Scientist: The target is the KH type-2 domain of small ribosomal subunit protein uS3 from Methanospirillum hungatei JF-1.

Target sequence: VERHLGHELKRAGYGGMDLIRTPLGTQVTIFAEKPGIVIGKGGKVVRTLTQDLATTYGVESPQIEVQQVD

Starting nanobody sequence: QVQLVESGGGLVQPGGSLRLSCAASGFTFSKEWMYWVRQPPGKGLEWVSGIVNDGDNTIYADSVEGRFTIIRDNDKKMVYLQMTSLKTEDTAVYYCAKGYFTFLPRALHYEGQGTQVTVSS

All structures and effects on binding described here are computed predictions, not laboratory measurements.

The first replacement is Ala107Arg in the binder's CDR3 loop, numbering each chain sequentially. Ala107 has no stable contact with the target. Is the mutant predicted to bind less well than the start?

Colleague: No, it is predicted to bind better. Arg107 forms a salt bridge with target Glu65, so the gain probably comes from a long, positive side chain reaching an acid that alanine cannot. This becomes the working design.

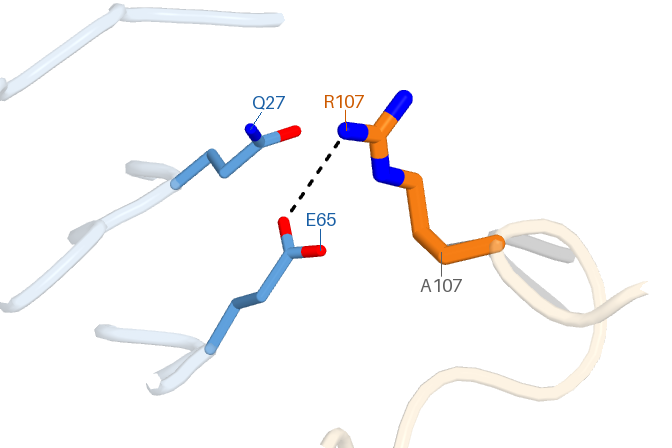
Ala107Arg near target Gln27 and Glu65, with the old side chain gray, the new one orange and target residues blue. Only one of the repeated predictions is pictured each time, with dashes for its possible hydrogen bonds; the text follows the consensus of the predictions, so the two can differ.

Scientist: Binder Thr102 rests against that same Glu65. Would Thr102Ala be preferred over the working design?

Colleague: No, the working design is expected to bind far better. The mutant cannot be placed on the target with confidence. Alanine lacks threonine's hydroxyl and methyl groups, which may support the fit against the target strand or the shape of CDR3.

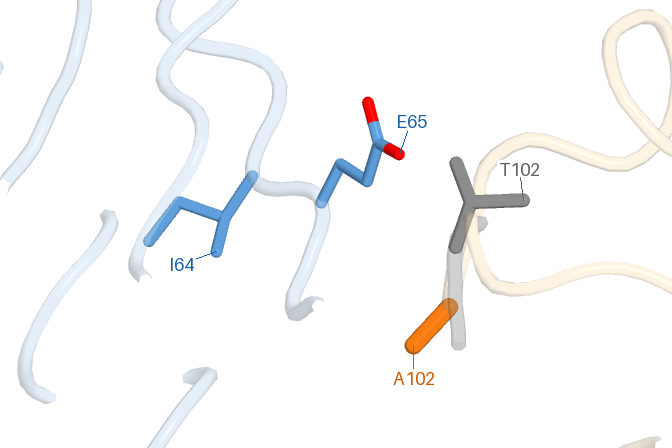
Thr102Ala beside target Ile64 and Glu65.

Scientist: Binder Arg106 only grazes target Leu24 and Gln63. Explain what Arg106Asn does to binding.

Colleague: It leaves predicted binding about unchanged. Asn106 makes no lasting contact, while binder Tyr100 gains packing on target Glu65 and binder Thr102 loses it. The arginine seems to contribute little, but with no gain it stays.

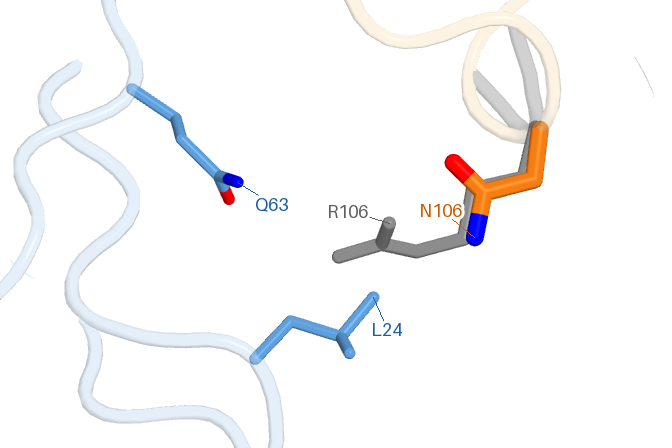
Arg106Asn with target Leu24 and Gln63.

Scientist: Binder Ile59, at the edge of CDR2, lies against Gly42 and Gly43 in a target loop. True or false: Ile59Thr changes binding very little.

Colleague: False; modelled binding deteriorates, and no reliable bound arrangement emerges. Glycines leave their backbone exposed, and the smaller, more polar threonine may cover it less well in this design.

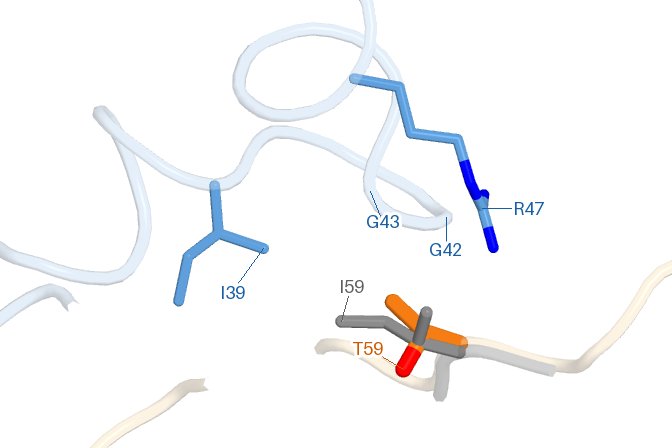
Ile59Thr near target Ile39, Gly42, Gly43 and Arg47.

Scientist: In CDR2, Asn57 hydrogen-bonds to the backbone of target Gly40 and Gly42 and leans on target Lys41. Say whether Asn57Phe raises binding.

Colleague: It doesn't; it lowers predicted binding and leaves the binder's placement uncertain. A phenyl ring cannot make those hydrogen bonds, which is the likely cost.

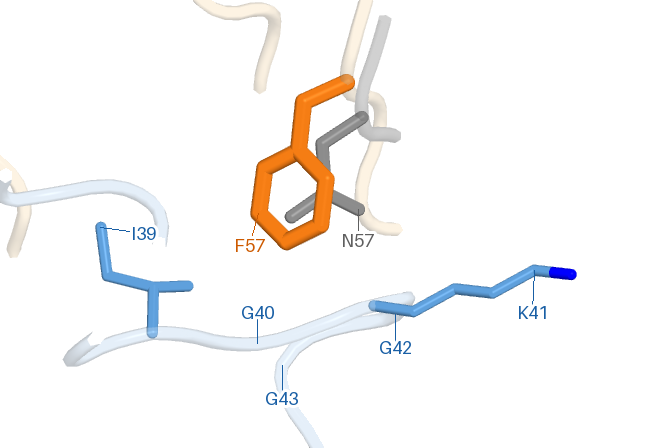
Asn57Phe beside the target stretch from Ile39 to Gly43.

Scientist: Ile59Tyr puts a ring where the binder's isoleucine meets target Gly42 and Gly43. Which binds more tightly, the mutant or the working design?

Colleague: The working design, by a wide predicted margin. There is no trustworthy complex to inspect, but tyrosine may be too bulky to sit so near the target backbone.

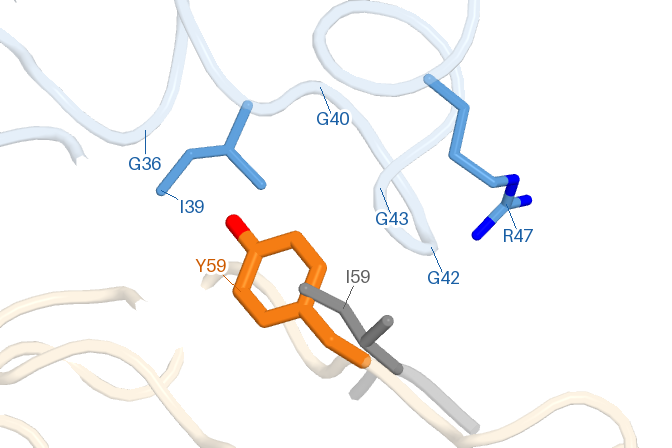
Ile59Tyr with target Gly36, Ile39, Gly40, Gly42, Gly43 and Arg47.

Scientist: Asn57Ser keeps a polar group where the binder bonds to target Gly40 and Gly42. Does this mutant bind less well than the working design?

Colleague: Yes, less well in the prediction. Ser57 has no persistent contact with the target, and binder Thr102 loses its packing against target Glu65. Polarity alone seems insufficient, since serine is probably too short to bridge to the loop.

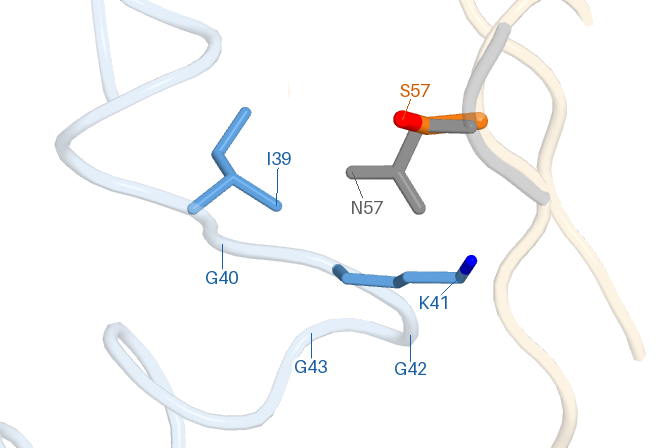
Asn57Ser alongside target residues Ile39 through Gly43.

Scientist: Would Asn57Arg, with a longer hydrogen-bond donor facing that same target backbone, be preferred?

Colleague: No, the working design is predicted to bind better, and the mutant finds no convincing position. Taken with phenylalanine and serine, this suggests that the loop suits the particular length and geometry of asparagine's amide.

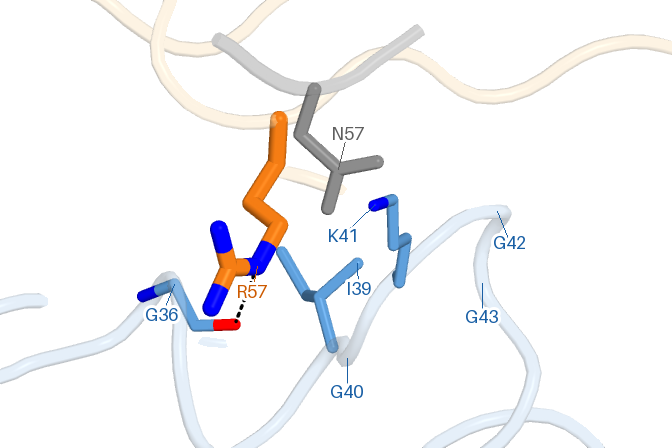
Asn57Arg near target Gly36 and Ile39 through Gly43.

Scientist: In CDR3, Phe101 nestles against target Ile39, Val46 and Val66, and its backbone hydrogen-bonds to that of Val66. Explain what Phe101Met does.

Colleague: It severely impairs computed binding, with no dependable docking. Methionine is hydrophobic too, but a flexible chain may not fill this patch as a flat, rigid ring does.

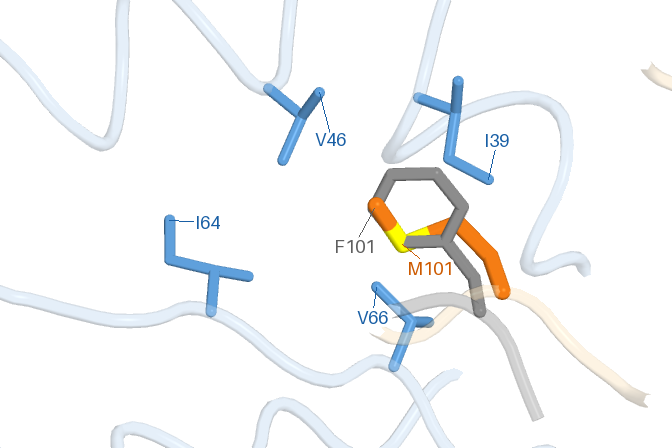
Phe101Met among target Ile39, Val46, Ile64 and Val66.

Scientist: Arg106Leu swaps the binder arginine that brushes target Leu24 and Gln63 for a hydrophobic residue. True or false: binding changes very little.

Colleague: True, as modelled. Leu106 does not engage the target consistently. With both asparagine and leucine tolerated, this side chain looks peripheral. The working design still carries only Ala107Arg.

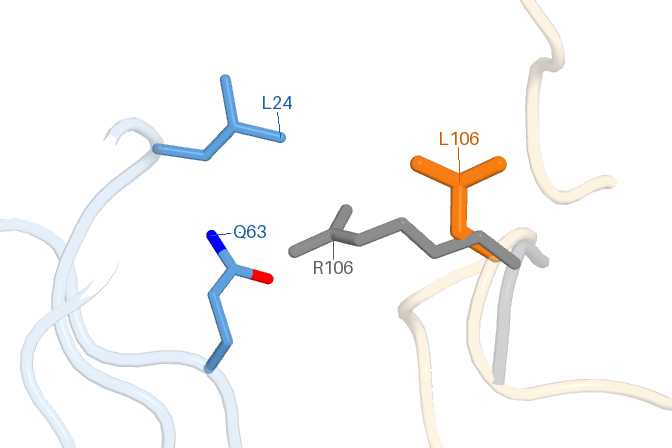
Arg106Leu beside target Leu24 and Gln63.

Scientist: Binder Tyr100 lies against Gln67 on a target strand. Does Tyr100Lys raise binding?

Colleague: No, it lowers predicted binding. Lys100 only skims target Val66 and Gln67. A positive charge near target Glu65 might look attractive, but no new salt bridge appears, and the ring's broad packing surface is probably missed.

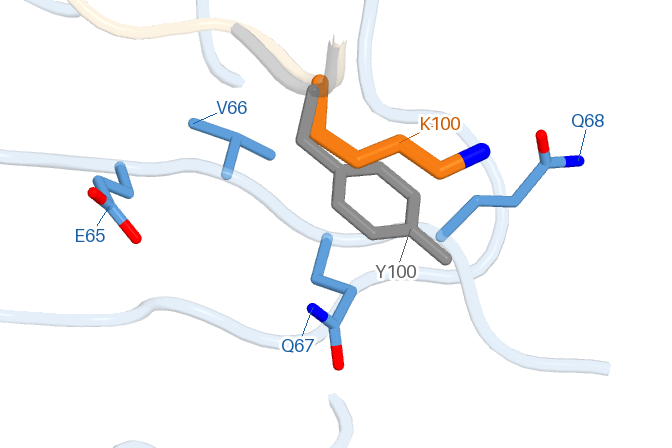
Tyr100Lys with target Glu65, Val66, Gln67 and Gln68.

Scientist: In CDR1, Trp33 contacts Ile39 on a target helix. Compare Trp33Tyr with the working design: which binds more tightly?

Colleague: The mutant, and the predicted gain is large. Tyr33 keeps the contact with target Ile39, and binder Tyr100 now also packs against target Glu65. The smaller ring may let the neighboring loops settle better, though the contacts alone do not explain so large an effect. The working design is now Trp33Tyr+Ala107Arg.

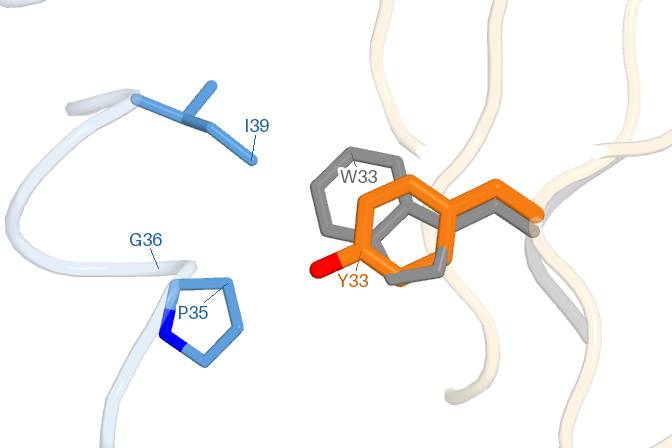
Trp33Tyr near target Pro35, Gly36 and Ile39.

Scientist: Phe101Tyr adds a hydroxyl to the binder ring that sits among target Ile39, Val46 and Val66. Does this mutant bind less well?

Colleague: Yes, far less well by prediction, and its bound position is unresolved. Burying a hydroxyl among nonpolar side chains is probably costly. Together with methionine's result, this suggests that the site selects for both shape and hydrophobicity.

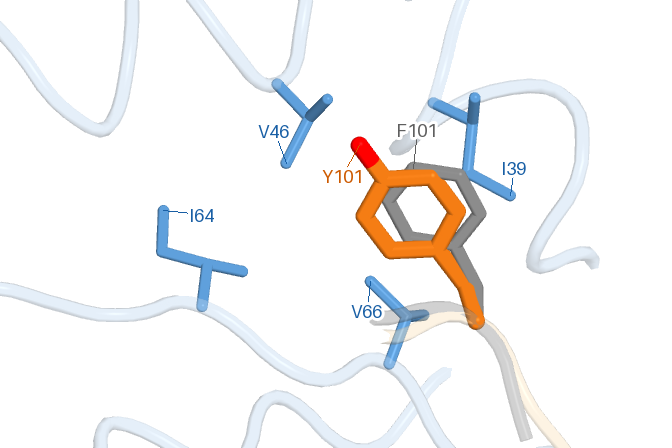
Phe101Tyr among target Ile39, Val46, Ile64 and Val66.

Scientist: Binder Tyr100 now rests on target Glu65 and Gln67. Would Tyr100Met be preferred for engaging the target?

Colleague: No, the working design is expected to bind far better. Met100 makes only glancing contact with target Val66 and Gln67, and binder Arg106 loses the packing it has on target Leu24 in the working design. Like lysine, methionine seems unable to substitute for a ring lying across the strand.

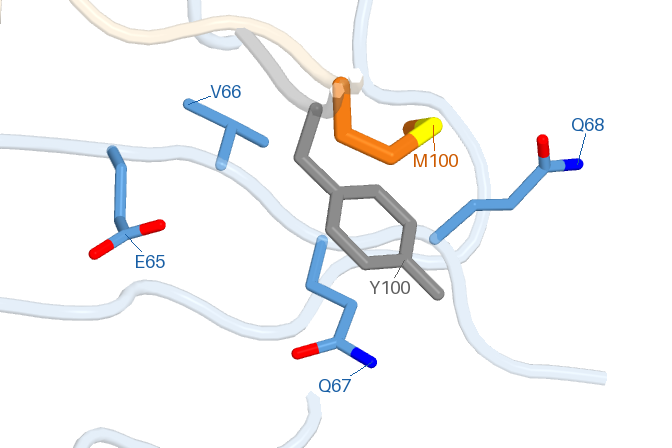
Tyr100Met alongside target Glu65 through Gln68.

Scientist: In CDR3, Leu104 packs against Gln63 of that target strand. Explain what Leu104Asn does to binding.

Colleague: It enhances predicted binding. Asn104 keeps the packing and adds a hydrogen bond to target Gln63, although binder Arg107 gives up a contact with target Gln27. An amide is plausibly a better partner for glutamine than a hydrocarbon is. Leu104Asn joins the working design.

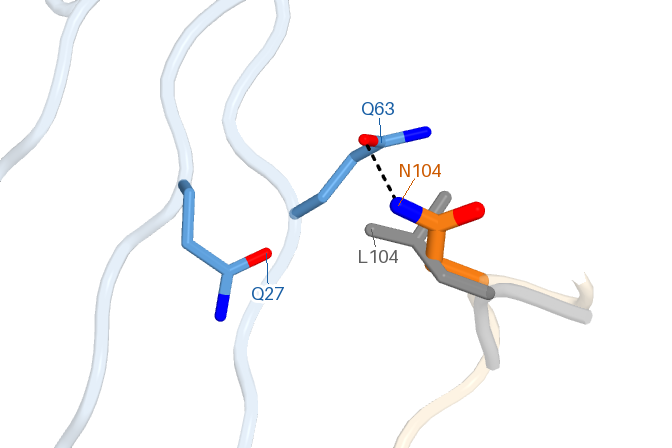
Leu104Asn with target Gln27 and Gln63.

Scientist: Binder Arg107 holds its salt bridge to target Glu65. True or false: Arg107Tyr changes binding very little.

Colleague: False; computed binding deteriorates. Tyr107 lies against target Gln27 and hydrogen-bonds to it, but that apparently does not repay the lost salt bridge. Arginine outranks both alanine and tyrosine here, which points to its charge.

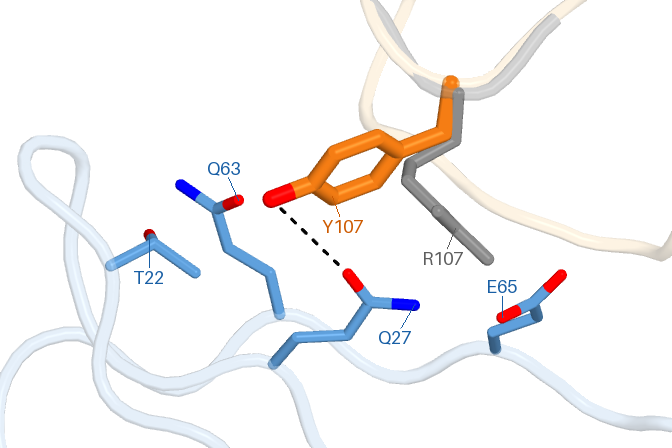
Arg107Tyr near target Thr22, Gln27, Gln63 and Glu65.

Scientist: Binder Ile59 still covers target Gly42 and Gly43. Say whether Ile59Thr raises binding in the present working design.

Colleague: It doesn't; predicted binding is about flat, so Ile59 stays. Thr59 keeps contact with target Gly42 but not Gly43. The same replacement is harmful without Trp33Tyr+Leu104Asn, so an interface better supported elsewhere may absorb the loss. The tolerance cannot be assigned to either replacement alone.

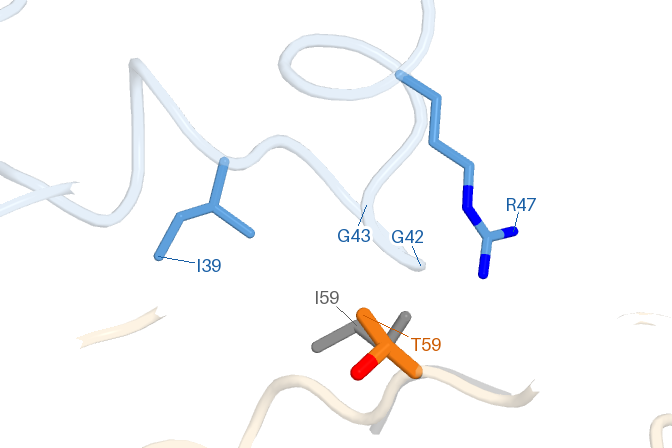
Ile59Thr beside target Ile39, Gly42, Gly43 and Arg47.

Scientist: Which design ranks highest overall?

Colleague: Trp33Tyr+Leu104Asn+Ala107Arg. It is predicted to bind far better than the start, and its interface is modelled with confidence.

Its sequence is: QVQLVESGGGLVQPGGSLRLSCAASGFTFSKEYMYWVRQPPGKGLEWVSGIVNDGDNTIYADSVEGRFTIIRDNDKKMVYLQMTSLKTEDTAVYYCAKGYFTFNPRRLHYEGQGTQVTVSS

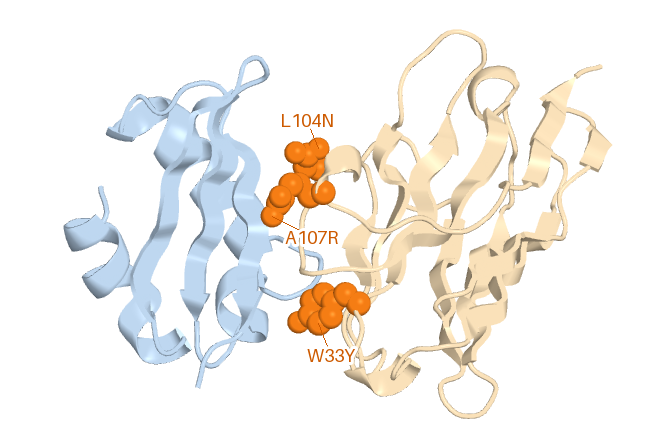
The whole final complex, with the target pale blue, the binder pale orange and the side chains from Trp33Tyr+Leu104Asn+Ala107Arg as orange spheres.

Scientist: What does this target want from a binder?

Colleague: The predictions favor a closely fitted aromatic core with polar partners around it. Binder Phe101 meets the hydrophobic patch of target Ile39, Val46 and Val66 and pairs with the strand's backbone. At binder position 33, tyrosine suits target Ile39 much better than tryptophan does. Binder Phe103 lies on target Val46 and Arg47, and binder Tyr60 makes a backbone hydrogen bond to that arginine, though no mutant tests either position.

Along the target strand, they favor a binder with an aromatic ring at 100 over Glu65 and Gln67, threonine at 102 against Glu65, an amide at 104 for Gln63, and a positive charge at 107 for Glu65. At the target's glycine-rich loop, they favor binder Asn57 for bonding to the backbone and a compact, branched residue at 59, where isoleucine is the safer choice. Binder position 106 appears permissive.

The binder changes to avoid, on these predictions, are flexible chains in place of the rings at 100 and 101, a hydroxyl on the ring at 101, trimming 102 to alanine, a bulky ring at 59, and giving up the amide at 57 or the salt bridge at 107.